# Nanobody mutations against an Alistipes lipoprotein

An isoleucine sits in the middle of this site, on a loop between a short acidic helix and a proline, with a phenylalanine on a nearby strand. The target is the radical SAM-associated putative lipoprotein from Alistipes sp., and the binder is a 115-residue nanobody. All structures, and all judgments of whether a mutation strengthens, weakens or preserves binding, are computed rather than measured.

Target sequence: MKNRLIWLLLSLLGMAAGCSSNDKLIPVEYGCPHADYEIKGRVTDPDGNPIRAIEITTDELPVAYSSATGDYRLKGTAFPGDMRIRFTDTDGPDNGGSFAERTVVVTFTGEDCIEPGDGRWYDGAFFKEVDVQLDPETEP

Starting nanobody: QVQLVESGGALVQPGGSLRLSCAASGFTVSKYAMRWYRQAPGKEREWVAGMTPTEDRTSYEDSVKGRFTISRDDARNTVYLQMNSLKPEDTAVYYCNVYIGEDYWGQGTQVTVSS

Co-folded model of the target and the binder:
């Protein structure tokens, strides 16, 4: 009895090392659902001028910053699904003024897919261009 | 009506080169991700290469990286697969693919790499 419990515990620990928060009732081939993403675009003001040094954050991808031409690139691996992207002005006057934070939700479909998934844990590679306009922040 | 027509498949010797063409109609190739697949005898269809709809960014299956190049000519509404350093294991029927609410395929073009 104790050995069966220890074996169950070790099996569950091995299974629990995955990304799934779902049920551990049925031992299945282990993996974490994931997809590869690359999102590019430009950050501009309402007049179309580029905004540099905007911090671009998501839940799972490495942080990015807009360049002097307003260009940004997010790239990495994340759990499959819609992506919430937050654009934050953390350096106000140095990038042409203070800009209000903006969050966009990006949806991916087969139209954005250039490399298919394997039908198991890998959902494919997705590319999308997302241009964002930020409004100047009004003084408090 | 979405239609894809592949051409350019041939018999070539190992180390040879071919360029496949995929003439598209019913949609604009620069608006959608375009992909190449292949199916060898007795095997499942496998992805080979893909490119982004609005910019010429590409991805390749590991065994063809550095040998195959996907490209397109927007004026001719045509996608290409340039295949260099061909190997016997590249022998397959090659298919062009686009997803527009669902997958669309051409009828394929046969590539045979043999001495």
């Amino acid at each position: 009895m104790k050995n069966r419990l220890i074996w169950l515990l070790l099996s569950l620990l091995g299974m629990a090392a995955g990304c799934s928060s779902n049920d551990k009732l049925i031992p299945v081939e282990y993996g974490c659902p994931h997809a590869d993403y690359e999102i590019k675009g430009r950050v501009t003001d309402p007049d179309g001028n580029p905004i540099r040094a905007i911090e671009i954050t998501t839940d799972e991808l490495p942080v990015a910053y807009s360049s002097a031409t307003g260009d940004y690139r997010l790239k990495g691996t994340a759990f499959p699904g819609d992506m919430r992207i937050r654009f934050t002005d953390t350096d106000g006057p140095d990038n042409g003024g203070s800009f209000a934070e903006r969050t966009v939700v990006v949806t991916f479909t087969g139209e954005d897919c250039i490399e298919p998934g394997d039908g198991r844990w890998y959902d494919g590679a997705f590319f999308k261009e997302v241009d964002v306009q930020l409004d100047p922040e009004t003084e408090p | 009506q979405v239609q894809l027509v592949e051409s350019g498949g041939a018999l070539v010797q190992p180390g040879g080169s071919l360029r496949l063409s995929c003439a598209a109609s019913g949609f604009t190739v620069s608006k959608y991700a375009m992909r190449w697949y292949r199916q060898a005898p007795g095997k499942e269809r496998e992805w080979v290469a893909g490119m982004t709809p609005t910019e010429d960014r590409t991805s390749y299956e590991d065994s063809v990286k550095g040998r195959f190049t996907i490209s397109r000519d927007d004026a001719r509404n045509t996608v290409y697969l340039q295949m260099n350093s061909l190997k016997p294991e590249d022998t397959a029927v090659y298919y062009c693919n686009v997803y527009i609410g669902e997958d669309y395929w051409g009828q394929g073009t046969q590539v045979t790499v043999s001495s």

Numbering is sequential along each chain and follows no antibody scheme. Mutations are always in the binder. Each design is made from and compared with the working design, the best so far, initially the starting nanobody.

1. A33L and R35A change CDR1, where A33 grazes target E111, C113 and I114, and R35 hydrogen-bonds to the target C113 backbone and rests against I114. Following these mutations, the binder is predicted to bind far less tightly. No reliable complex emerges. Crowding at 33 or loss of the arginine's bond could be responsible.

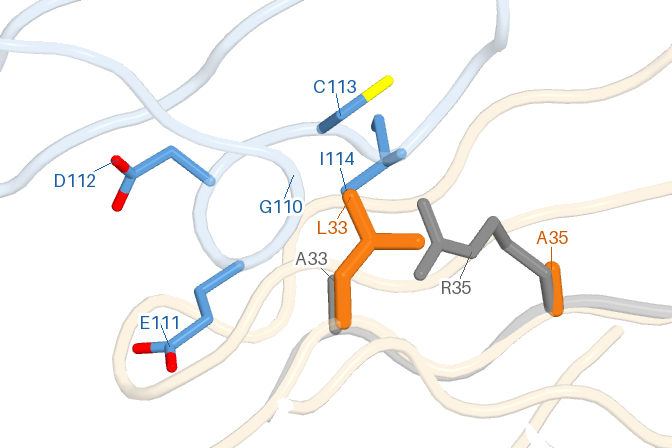
A33L and R35A laid onto the earlier pose near target G110 to I114, with old side chains gray, new ones orange and target residues blue. Dashes in these pictures mark polar contacts in a single prediction; the text goes by what most predictions agree on, which may be fewer bonds.

2. T54I and S59I change CDR2, where T54 brushes target E129, and S59 touches target I114 and hydrogen-bonds to E115. With both isoleucines, predicted affinity falls sharply. The binder cannot be placed confidently, perhaps because isoleucine offers neither glutamate a hydrogen bond.

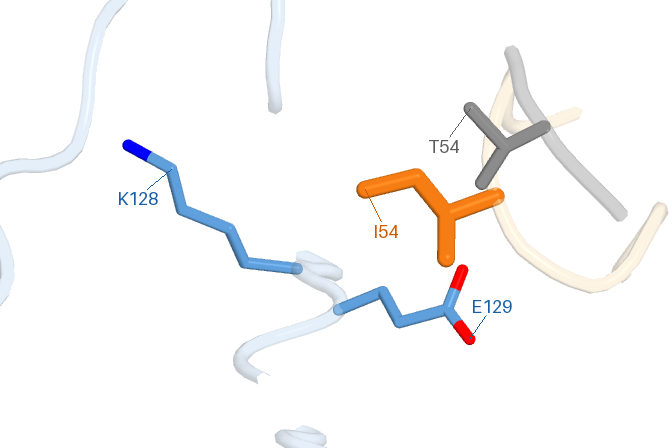
T54I laid onto the earlier pose, beside target K128 and E129.

3. T54N and S59L replace the same two residues, which face target E129, I114 and E115. For this variant, predicted affinity rises, and it becomes the working design. N54 hydrogen-bonds to target E129, L59 lies against target I114 and F127, and the binder's G101 backbone gains a hydrogen bond to target E111. An amide plausibly suits the glutamate and a leucine the hydrophobic patch, though their contributions cannot be separated.

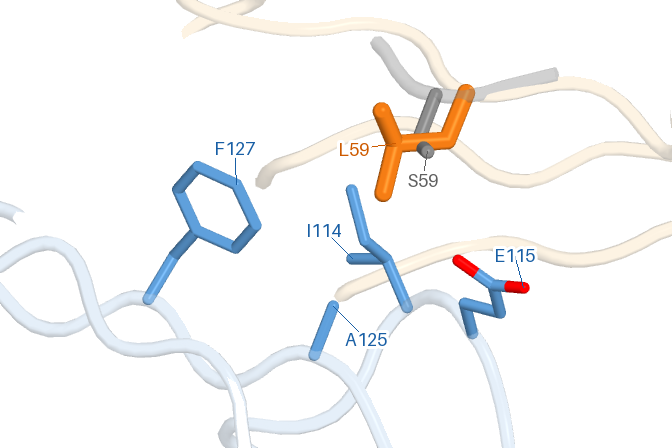
S59L beside target I114, E115, A125 and F127.

4. Y32L replaces a CDR1 tyrosine that leans on target E111. Following this mutation, the binder is expected to bind about as tightly as the working design, which keeps Y32. The leucine makes no lasting target contact, suggesting that the ring's contact adds little.

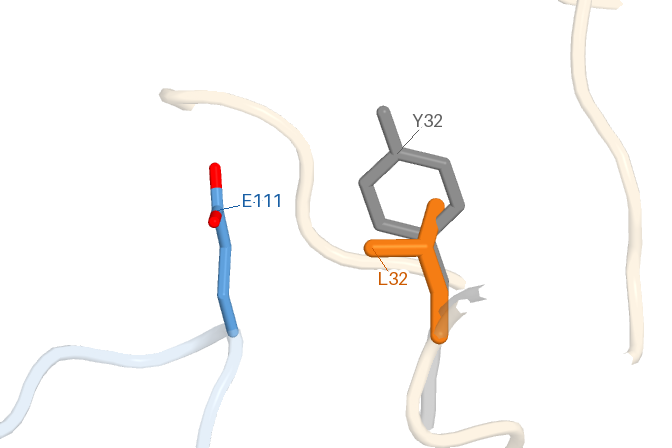
Y32L beside target E111.

5. D56N and L59F change CDR2, where D56 forms a salt bridge with target K40 and L59 covers target I114 and F127. With this pair, computed affinity falls steeply, and no dependable pose is found. The rigid ring may not fit at 59, although the lost charge could also matter.

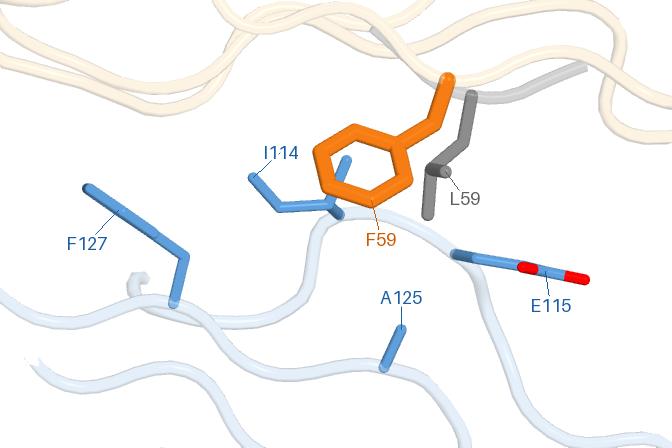
L59F among target I114, E115, A125 and F127.

6. R35L and R57Q remove two arginines. R35 now hydrogen-bonds to the target backbone at G110 and C113, while R57 in CDR2 forms a salt bridge with target E38, lies on F127 and sits near the like-charged K75. For this variant, predicted affinity drops far below that of the working design. Its placement is uncertain. Leucine cannot replace the hydrogen bonds, nor glutamine the salt bridge, and either loss might be enough.

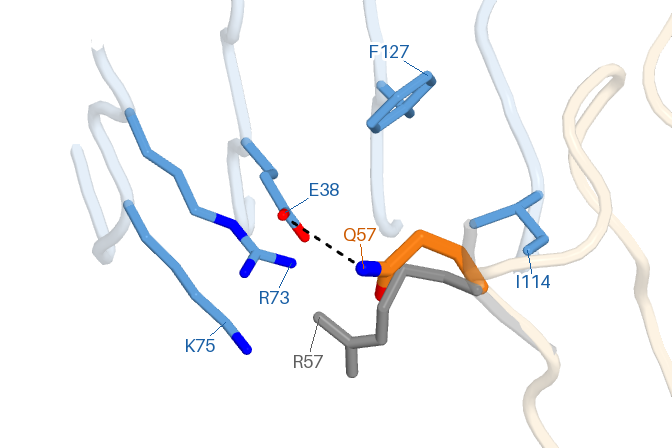
R57Q with target E38, K75, I114 and F127.

7. R35Q and Y99D alter the same backbone-binding arginine and a CDR3 tyrosine that rests on target G110 and E111. Following these mutations, the binder is predicted to bind much more weakly. No convincing complex forms. Glutamine may be too short to reach the backbone, and aspartate may be repelled by the acidic helix.

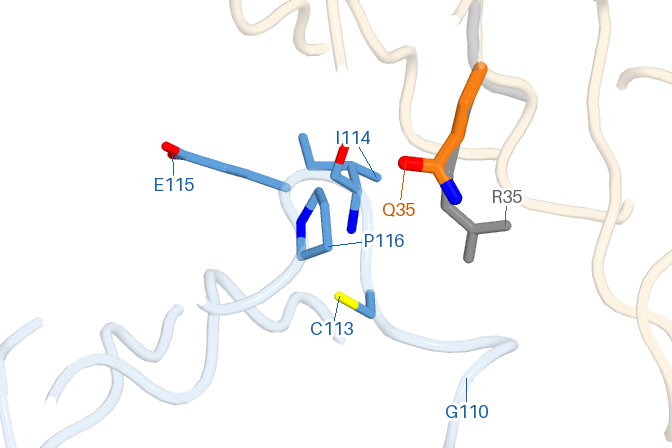
R35Q laid onto the earlier pose, near target G110, C113 and I114.

8. A33W and I100R replace residues with only glancing contacts: A33 with target E111, C113 and I114, and I100 in CDR3 with target E111. With these mutations, modelled affinity falls a long way. The binding geometry is unresolved, possibly because tryptophan needs more room than position 33 offers.

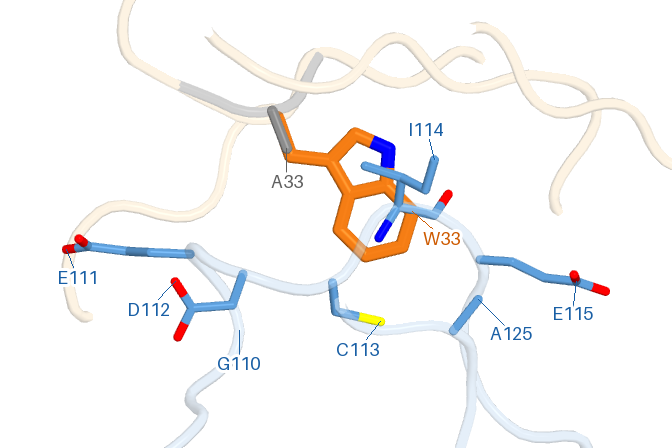
A33W laid onto the earlier pose, near target G110 to E115 and A125.

9. D56F and G101A change the aspartate paired with target K40 and the CDR3 glycine whose backbone bonds to target E111. For this variant, predicted affinity stays about level, and neither mutation is kept. F56 packs against target K40, while A101 only skims E111. Neither polar contact appears essential, though the new packing may compensate. This points toward L59F as the likelier problem in design 5.

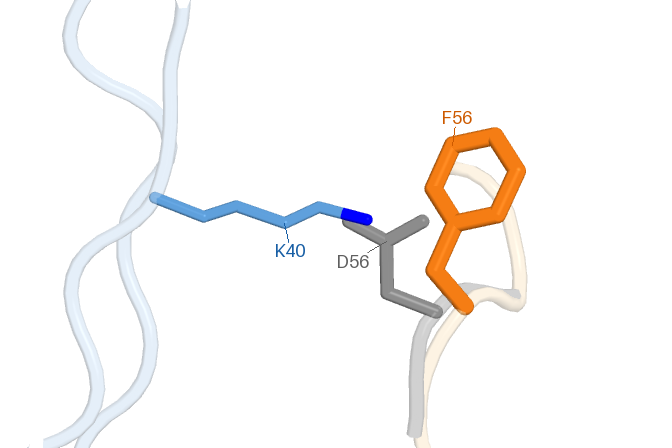
D56F beside target K40, with the old binder laid onto the new pose.

10. A33K alone replaces the alanine that lightly touches target E111, C113 and I114. Following this mutation, the binder is expected to bind far less tightly. It has no well-defined pose, despite bringing a positive charge toward acidic residues. Together with the leucine and tryptophan designs, this suggests that position 33 has room only for a small side chain.

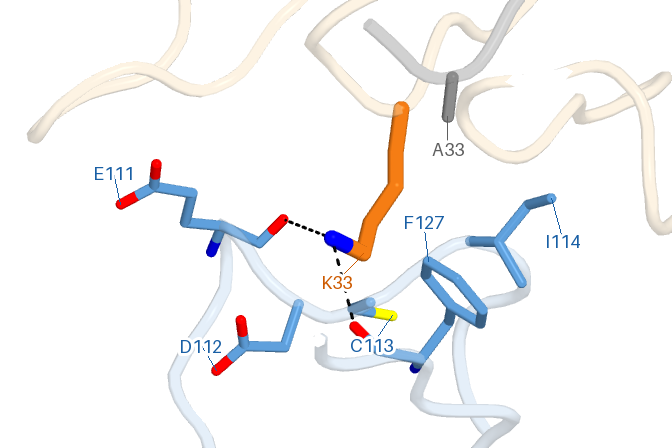
A33K near target E111 to I114 and F127.

11. Y32I and Y99F change two tyrosines that contact target E111, with Y99 also meeting target G110. With these mutations, predicted affinity stays roughly where it was, and the working design is unchanged. Both replacements preserve that packing, so neither hydroxyl seems necessary. Elsewhere, binder L59 leaves target F127, and binder G101 loses its bond to target E111.

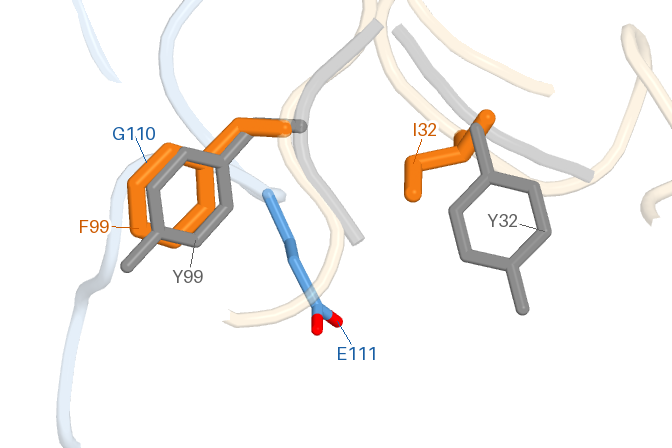
Y99F and Y32I beside target G110 and E111.

12. R57Y and L59S replace the arginine contacting target E38 and F127 and the leucine on target I114 and F127. For this variant, computed affinity falls. Y57 lies against target I114 and F127, and S59 regains its hydrogen bond to target E115. Target I114 also gains packing from binder A33 and loses it from framework W47. The new contacts probably do not repay the lost salt bridge and leucine packing.

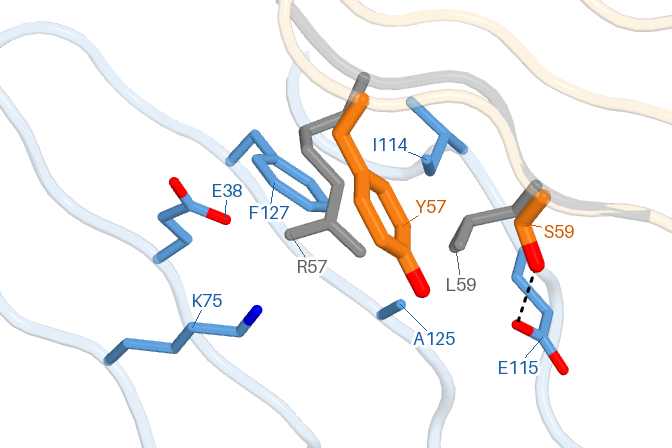
R57Y and L59S with target E38, I114, E115 and F127.

13. N54H and L59F change the asparagine bonded to target E129 and, again, the leucine on target I114 and F127. Following these mutations, much weaker binding is predicted. No trustworthy pose results. A second large loss with F59 suggests that the ring fits poorly, though histidine may contribute.

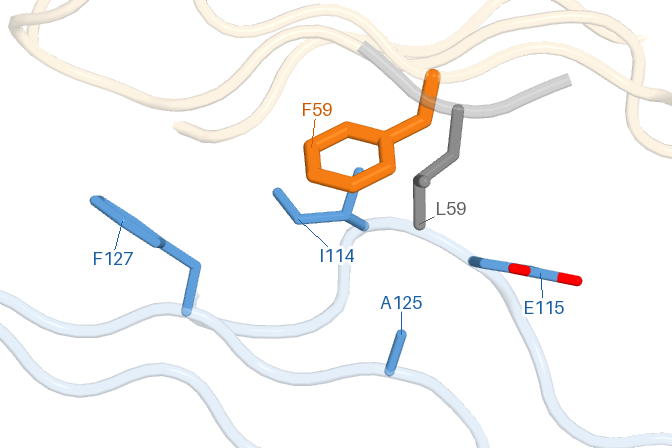
L59F near target I114, E115, A125 and F127.

14. T52S and G101Q change a CDR2 threonine touching target I114 and F127 and the glycine bonded to target E111. With this pair, predicted affinity rises, giving a new working design. S52 keeps only the F127 contact, Q101 just brushes target E111, and binder L59 loses contact with F127. Binder A33, however, gains a backbone-to-backbone hydrogen bond with target E111. Either mutation may let CDR1 settle closer to the helix.

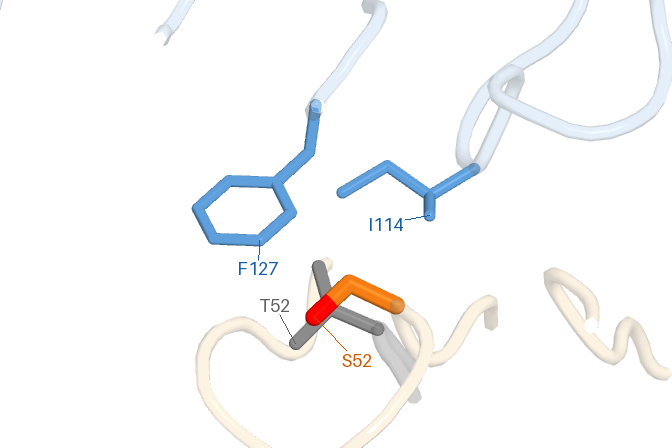
T52S beside target I114 and F127.

15. S52T and L59I change the serine on target F127 and the leucine on target I114. For this variant, predicted affinity falls sharply. T52 touches target I114 and F127, and I59 touches target I114 and E115, but binder A33 loses its backbone bond to target E111. The β-branched side chains, bulky close to the backbone, may shift how the binder sits. Design 2 also carries I59, but neither design isolates it.

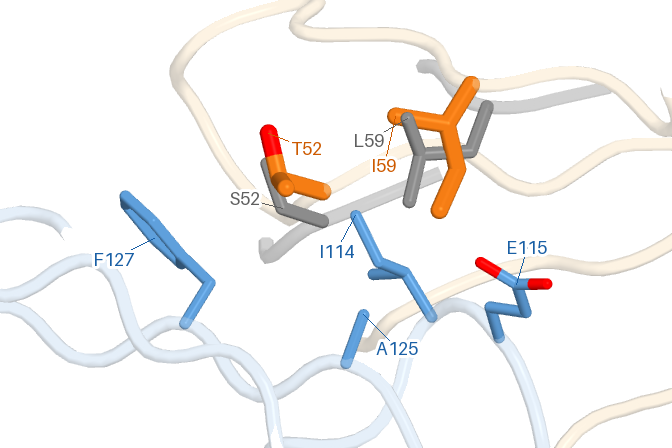
L59I and S52T with target I114, E115, A125 and F127.

16. E55G removes a CDR2 glutamate that has no persistent target contact. Following this mutation, the binder is predicted to bind more tightly, and it becomes the working design. G55 has no stable contact either, but binder A33 now packs against target D112. Local contacts do not explain the gain, which might reflect a freer loop or less negative charge near an acidic site.

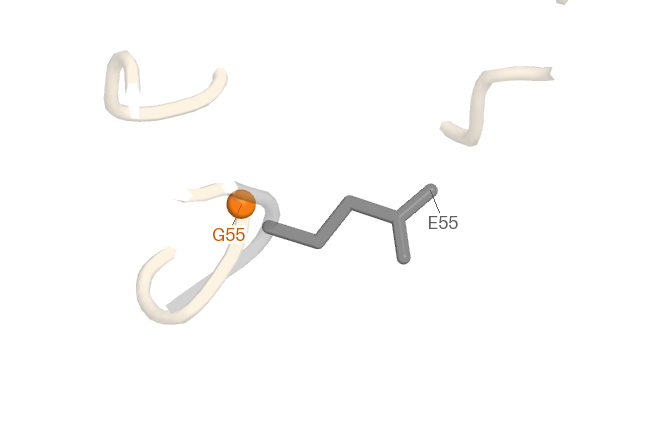
E55G, with no target residue close enough to be drawn.

Design 16 is the best overall, carrying T52S, T54N, E55G, S59L and G101Q. It is predicted to bind far better than the starting nanobody, and its interface is modelled with moderate confidence.

Final nanobody: QVQLVESGGALVQPGGSLRLSCAASGFTVSKYAMRWYRQAPGKEREWVAGMSPNGDRTLYEDSVKGRFTISRDDARNTVYLQMNSLKPEDTAVYYCNVYIQEDYWGQGTQVTVSS

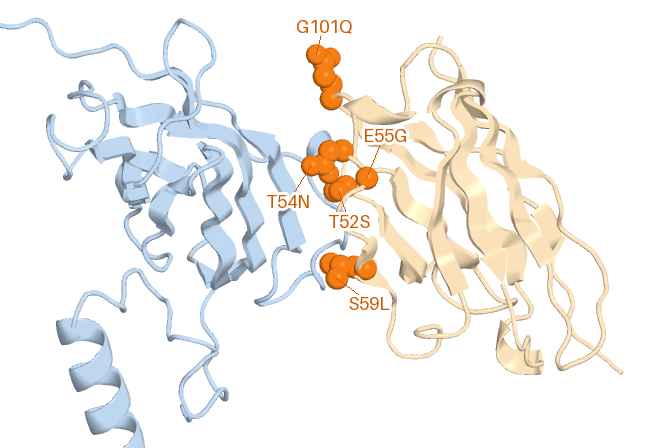
The final complex, with the target pale blue, the binder pale orange and side chains that differ from the start as orange spheres.

The predictions favor a binder that hydrogen-bonds to the target backbone from G110 to I114 and covers the hydrophobic I114, P116 and F127. In CDR1 this means a small A33, whose backbone meets target E111, and a long hydrogen-bond donor, R35, which reaches target G110 and C113. Framework Y37 and W47, never mutated here, pack against target P116, and W47 also bonds to the I114 backbone. In CDR2 the favored combination is a small S52 on target F127, G55, a positive R57 paired with target E38, and L59 on target I114.

Binder positions 32, 56 and 101 appear tolerant, and position 99 accepts either tyrosine or phenylalanine against the helix. The predictions disfavor large side chains at 33. On the evidence of paired mutations only, they also disfavor replacing R35 or R57, placing phenylalanine or isoleucine at 59, and placing aspartate at 99.